User: A glutamate sits midway along a strand of my target, a Bacillota protein with an NADH:flavin oxidoreductase/NADH oxidase N-terminal domain. How does this 91-residue minibinder meet it?

Target: MPTLFEEVKIGNLELKNRVVTAPMGFAYTDPDGGYSERQIEYYVERARGGFGLIYPTATMVTTEFEPAPMPNVLENYSQATRLAMLCEKVHHYGAKVCVQLSLGLGRVSFIDPYTAPKSASEIPSFFFPNLICTPYTKEEIKFLVQKFGNAARLAQNAGADAIEIHAYGGYLIDQFLTPLWNKRTDEYGGSL

Starting binder: SARKGRLPIEIKNPNAFDAEIFVSEDGITIRVFFNKKGDGTPSELEEGFTDEVVEDDDDKKIREVKNEDGDVIVEIIIDKDEKTMKIIFRR

Backbone model:
């Protein structure tokens, strides 16, 4: 029976053991969404305690369209510098870092009771179903895609070992992929 | 009929040359590795799904993930000259 502390390989990553953190919401981001000292210390302690793979809290690629009270943001060099400090310290203990990058929560985004979030199409907001989401324009989708590429570059330059893209959970990407939530008729929708 | 890309994501990154793909009943996860050499761990897919390199030459590499019905649900295109990875979700 393998133990939690045996070295394993996941893709091109070699881990010192099988113990990993999962991405979690963490309320103590810096005001701009950067990785706070408190967040960095939390993850570094897990690496020191023997975790082989560290997943910081989910990280948004931009705050242009959604507030980010929980997830971190990776959009500028100040935020990337904080991620670099996290990566450097985690690497000191032989652990690796994987950053989950998010385009957004879409219909699940909570802004306030009077402001509809954005989604693939005009569908009900999750928290306030009387608010109908505003569809992303084609230009806004291209902006999101550009911001994703920028965040991936920042994460790599900061020393992250990998990024992850999650197309599930009913969040923005899933909203584009699911016929229930994607009613678009342009190149980002699906009509037969 | 023509392929449709619902949300093409592009990563311009000189070291983003490989990815792991995980498909479950909950959805799709793609992990892109940086700064590593060597073979990746195989993708983990539900039964009936495939992940195949359909083109790999000096200029580009194309991978296709197909569902049980043979439909391409994810396409990953690596342009080796431009050093970009494009991830196209097709459902």
């Amino acid at each position: 029976m393998p133990t939690l502390f045996e070295e394993v390989k996941i893709g091109n990553l070699e881990l010192k053991n099988r113990v990993v953190t999962a991405p979690m919401g963490f309320a103590y981001t810096d005001p701009d969404g950067g990785y706070s000292e408190r967040q960095i210390e939390y993850y570094v302690e897990r690496a020191r305690g023997g975790f082989g793979l560290i997943y910081p809290t989910a990280t948004m690629v931009t705050t242009e369209f959604e507030p980010a009270p929980m997830p971190n943001v990776l959009e500028n060099y100040s935020q990337a510098t904080r991620l670099a400090m996290l990566c450097e310290k985690v690497h000191h203990y032989g652990a690796k870092v994987c950053v989950q990058l998010s385009l957004g929560l879409g219909r699940v985004s909570f802004i306030d009771p009077y402001t509809a979030p954005k989604s693939a199409s005009e569908i009900p907001s999750f928290f306030f179903p009387n608010l109908i989401c505003t569809p992303y324009t084609k230009e806004e989708i291209k902006f999101l895609v550009q911001k994703f590429g920028n965040a991936a570059r920042l994460a790599q330059n900061a020393g992250a070992d990998a990024i992850e893209i999650h197309a599930y959970g009913g969040y923005l990407i899933d909203q584009f992929l699911t016929p229930l939530w994607n009613k678009r008729t342009d190149e980002y929708g699906g009509s037969l | 009929s023509a392929r449709k890309g619902r949300l093409p994501i592009e990563i311009k990154n000189p070291n983003a040359f490989d990815a792991e793909i995980f498909v479950s009943e909950d959805g799709i996860t793609i992990r892109v590795f940086f700064n590593k050499k060597g073979d990746g761990t195989p993708s983990e897919l539900e039964e009936g799904f495939t992940d195949e390199v359909v083109e790999d030459d000096d200029d580009k590499k194309i991978r296709e993930v197909k569902n049980e019905d043979g439909d391409v649900i994810v396409e990953i295109i690596i342009d080796k000259d431009e050093k970009t990875m494009k991830i196209i979700f097709r459902r």

Model: That is the target's Glu164, which forms a salt bridge with binder Arg31. The binder's third strand pairs with the target's backbone there. All structures and outcomes here are computed predictions, and real binding may differ.

User: Taking the best design so far as the template, what about valine in place of Asn15 and glycine in place of Thr29?

Model: The modelled interface deteriorates sharply. Position 15 stays marginal, but Thr29 rested against the target's Glu164 and His166, and glycine hardly reaches the target. Removing that side chain may also loosen the strand.

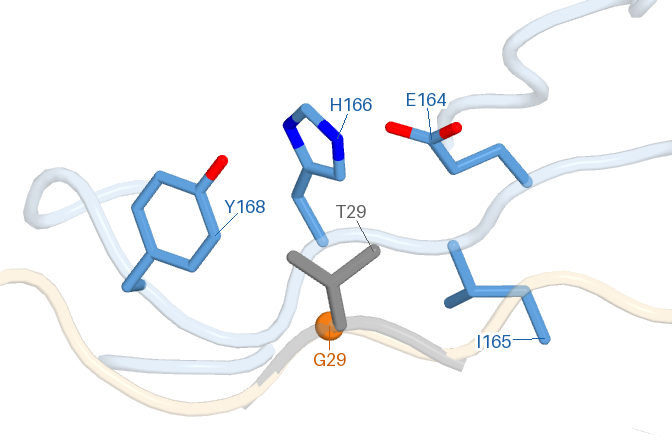
Glycine in place of Thr29 near target Glu164 and His166, with the old side chain gray, the new residue orange and the target blue. Each close-up shows one of several predicted models, with close polar atoms joined by dashes; the text goes by what most predictions agree on, which may be fewer bonds.

User: Phenylalanine in place of Val32, with histidine in place of Phe34?

Model: This design is predicted to bind far worse. The original residues made backbone hydrogen bonds to the target's Ile163 and Asp161, respectively. Neither replacement holds a steady contact, suggesting that extra bulk or polarity disrupts the pairing.

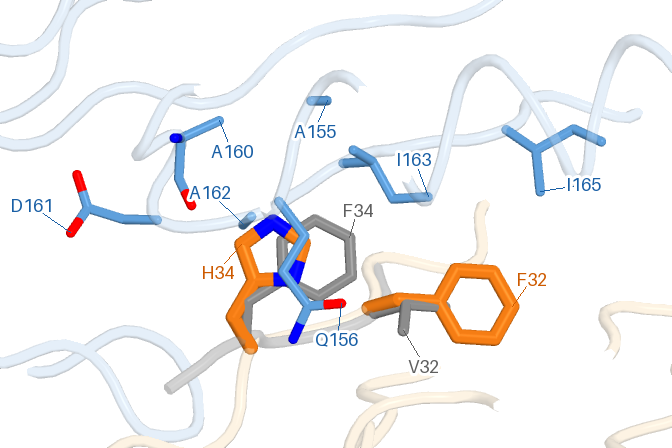
Phenylalanine in place of Val32 and histidine in place of Phe34, near target Asp161 and Ile163.

User: Tyrosine in place of both Arg6 and Phe22?

Model: The modelled interaction gets stronger, making this the template. Arg6 only grazed the target, whereas Tyr6 lies against its Tyr188, plausibly a good aromatic match. Binder Arg3 also gains packing with target Leu192. Position 22 has no steady contact either way.

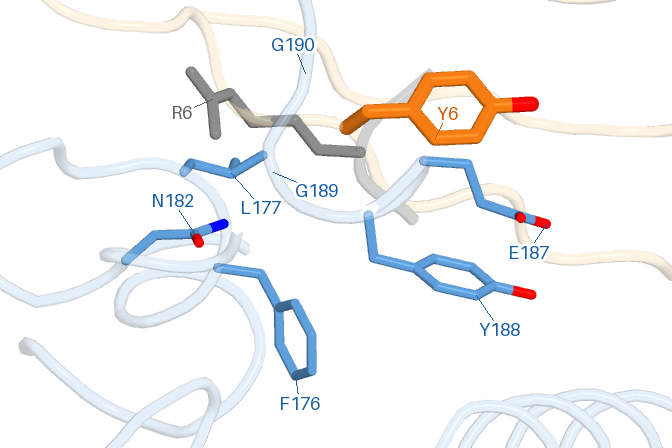
Tyrosine in place of Arg6, near target Tyr188.

User: Arginine in place of Ala2, lysine in place of Arg31 and isoleucine in place of Arg90?

Model: That is inferior by the score. Positions 2 and 90 keep their contacts, but Lys31 lacks arginine's salt bridge to target Glu164 and hydrogen bond to Tyr55. Positive charge alone may not replace arginine's reach and branched tip.

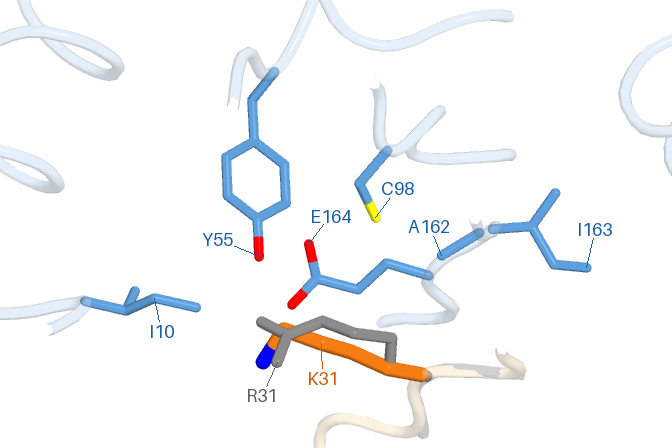
Lysine in place of Arg31, near target Tyr55 and Glu164.

User: Glutamate in place of Lys4, and threonine in place of Ser43?

Model: The design is predicted to bind worse. Lys4 made backbone hydrogen bonds with the target's Gly190 and Ser191. Glu4 merely brushes that loop, perhaps repelled by its Glu187. Position 43 stays off the interface.

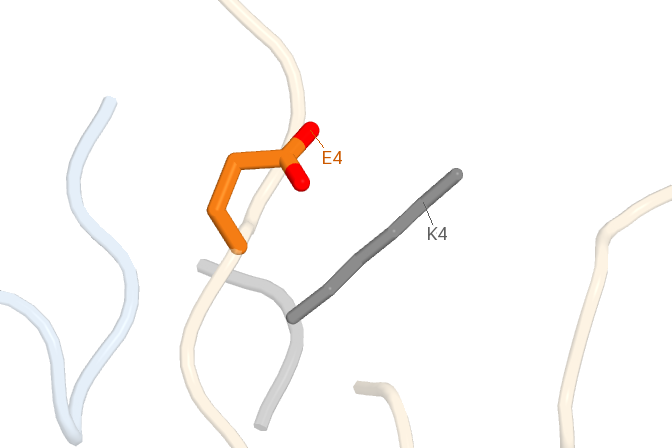
Glutamate in place of Lys4, with the old binder laid onto the new pose.

User: Methionine in place of both Arg3 and Tyr6, plus tyrosine in place of Ile30?

Model: The modelled interface deteriorates severely, leaving no reliable placement for the binder. Arg3 and Tyr6 engaged the target loop around Tyr188, while Ile30 paired with target Ile165. Which substitution is responsible remains unclear.

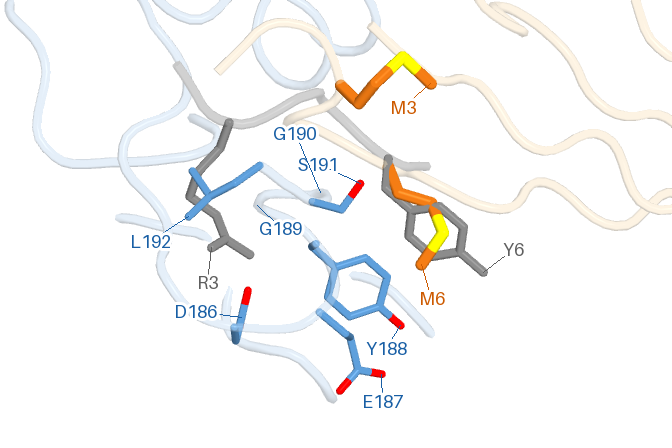
Methionine in place of Arg3 and Tyr6, laid onto the earlier pose near target Tyr188 and Gly189.

User: Arginine back in place of Tyr6, with methionine in place of Asp26?

Model: The modelled interaction gets weaker. Position 26 remains peripheral, while Arg6 trades packing against target Tyr188 for glancing contacts. That fits a benefit from tyrosine in this pose.

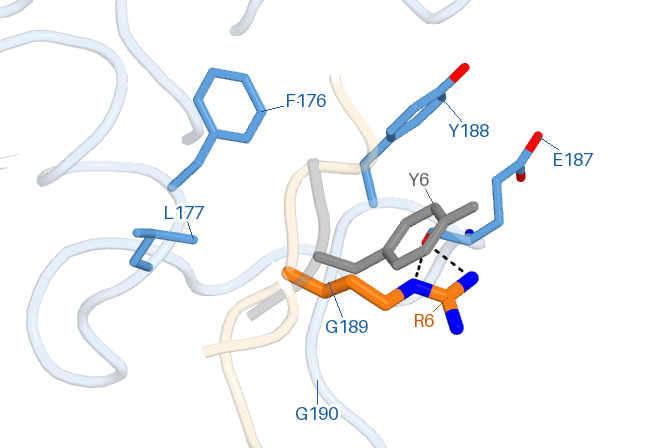
Arginine in place of Tyr6, near target Glu187 and Tyr188.

User: Threonine in place of Asn13, and histidine in place of Phe33?

Model: Predicted binding is about the same, so the template stays. Threonine preserves the hydrogen bond to target Gln156. His33 gives up packing with target Leu13 and Ala162, apparently at little cost.

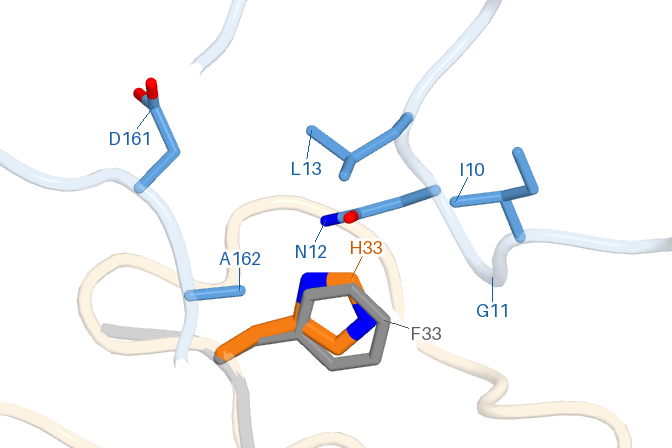
Histidine in place of Phe33, near target Leu13 and Ala162.

User: Leucine in place of Lys4, isoleucine in place of Gly5 and proline in place of Lys86?

Model: This is predicted to bind better and becomes the template. The pose shifts: Leu4 settles against the target's Leu177, Tyr188 and Gly189, and Ile5 against its Phe176. Covering this hydrophobic patch probably outweighs losing Lys4's backbone bonds and Tyr6's packing. Pro86 makes no steady contact.

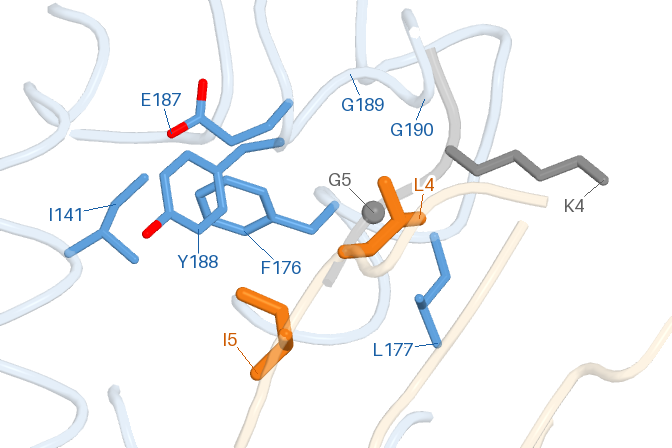
Leucine in place of Lys4 and isoleucine in place of Gly5, near target Phe176 and Leu177, with the old binder laid onto the new pose.

User: Threonine in place of Glu10, leucine in place of Ile30 and lysine in place of Arg91?

Model: By the score, it is inferior. Positions 10 and 30 retain their backbone bonds. Lys91, however, loses arginine's hydrogen bond to the target's Gly189 backbone and its packing with Pro179 and Asn182, which may contribute.

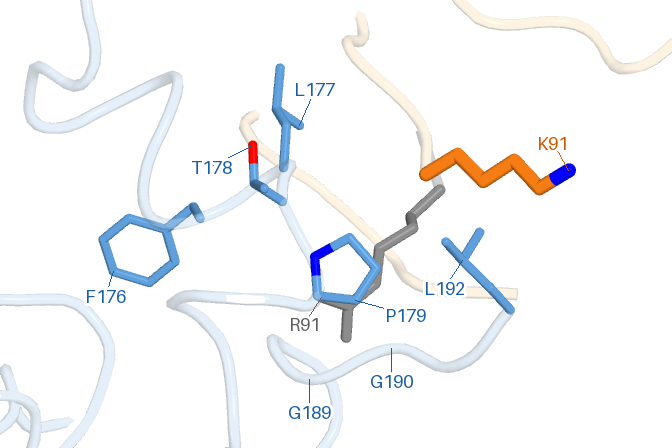
Lysine in place of Arg91, near target Pro179 and Gly189.

User: Leucine in place of Ile9, and valine in place of Ile28?

Model: The modelled interface is roughly as good, and the template is retained. Position 9 swaps one hydrophobic target partner, Phe148, for another, Ile163. Val28 keeps the backbone bond to target Ala167.

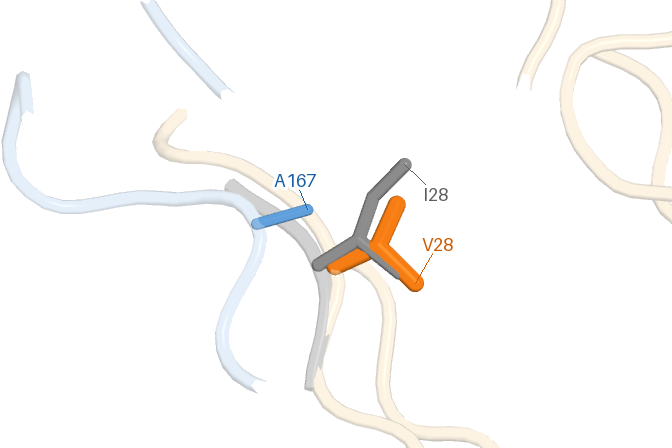
Valine in place of Ile28, beside target Ala167.

User: Valine in place of Ile28 again, with lysine in place of Arg3 and glutamine in place of Asn35?

Model: Predicted binding hardly moves, leaving the same template. Positions 3 and 35 only skim the target before and after, and the bond to its Ala167 survives.

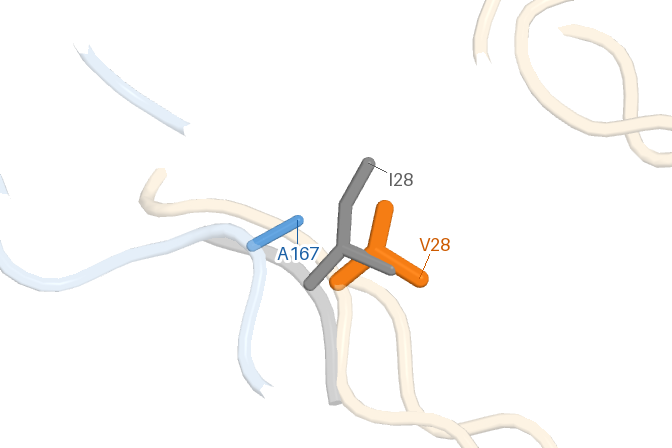
Valine in place of Ile28 in this design, beside target Ala167.

User: Arginine in place of Lys12, with leucine in place of Ile30?

Model: The modelled interaction gets much weaker. Arg12 loses lysine's hydrogen bonds to the target's Gln156 and Asn157. Leu30 keeps its backbone bond, but may share the blame: in both designs containing it, binder Arg31 stops packing against target Glu164.

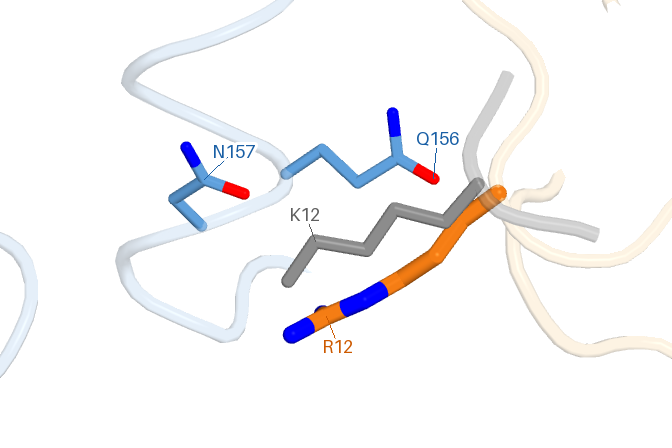
Arginine in place of Lys12, near target Gln156 and Asn157.

User: Arginine in place of Asp26, and glutamate in place of Asp39?

Model: The two designs are comparable by the score, so the template stands. Both loop positions had only faint target contacts, which may explain why even reversing the charge at 26 is tolerated.

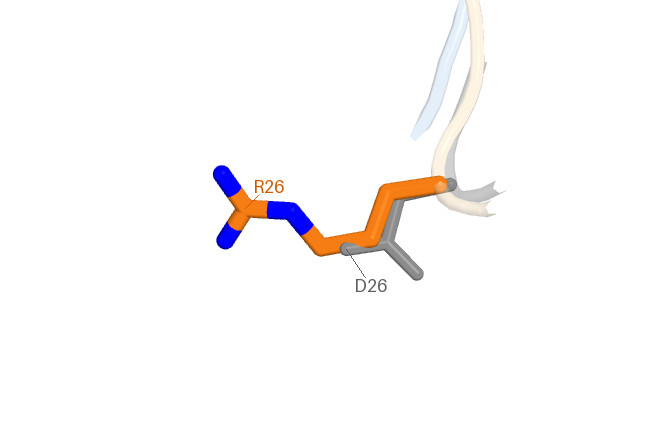
Arginine in place of Asp26, with no target residue close enough to draw.

User: Phenylalanine in place of Ala2, asparagine in place of Phe17 and lysine in place of Thr41?

Model: The modelled interface improves, and this becomes the template. Ala2 met target Gly190, and the larger ring also reaches Leu192, plausibly burying more hydrophobic surface. Binder Thr29 gains packing with target Tyr168. Neither Asn17 nor Lys41 makes steady contact, though indirect effects are possible.

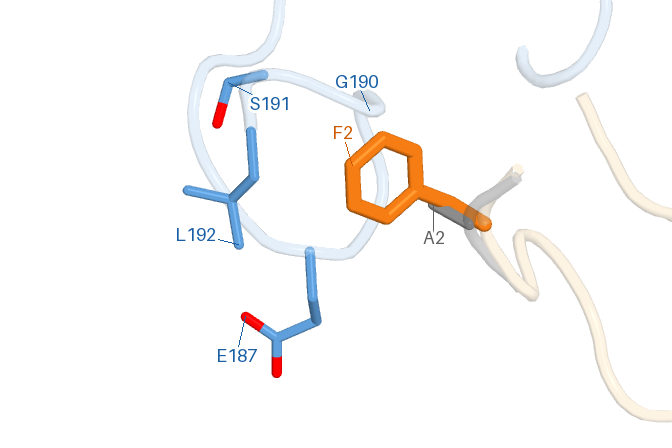
Phenylalanine in place of Ala2, near target Gly190 and Leu192.

User: Tryptophan in place of Phe2, lysine in place of Glu10 and histidine in place of Ile11?

Model: This one is predicted to bind worse. Trp2, perhaps too bulky, loses the packing with target Leu192. Binder positions 10 and 12 also lose their backbone bonds to target Gln156, while position 11 stays marginal.

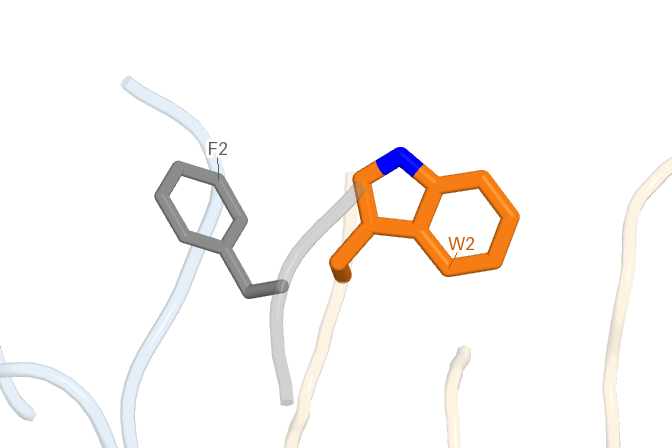
Tryptophan in place of Phe2, with the old binder laid onto the new pose.

User: Which design is best overall, and what does this target want?

Model: The best carries Phe2, Leu4, Ile5, Tyr6, Asn17, Tyr22, Lys41 and Pro86. It is predicted to bind far better than the starting binder, with a confidently modelled interface.

Final binder: SFRLIYLPIEIKNPNANDAEIYVSEDGITIRVFFNKKGDGKPSELEEGFTDEVVEDDDDKKIREVKNEDGDVIVEIIIDKDEKTMPIIFRR

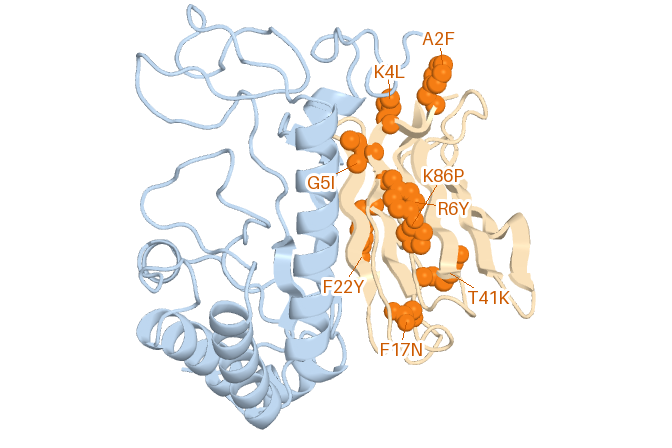
The final complex, with the target pale blue, the binder pale orange and the substituted side chains as orange spheres.

The predictions favor intact pairing between binder positions 28 to 34 and the target backbone from Asp161 to Ala167. That stretch suits isoleucine or valine at 28, then Thr29, Ile30, Val32 and Phe34, with Arg31 engaging target Glu164 and Tyr55.

They also favor hydrophobic side chains at binder positions 2, 4 and 5, covering the target's Leu192, Leu177 and Phe176. Binder Leu7 and Ile9 meet target Phe148, and binder Phe89 meets Ile173 and Leu177. Hydrogen bonds run from binder Glu10 and Lys12 to the helix bearing Gln156, and from Arg91 to target Gly189.

Since the substitutions came in groups, the cautions are tentative: avoid glycine at 29, aromatic bulk at 30 or 32, tryptophan at 2, and exchanging lysine and arginine at 12, 31 or 91.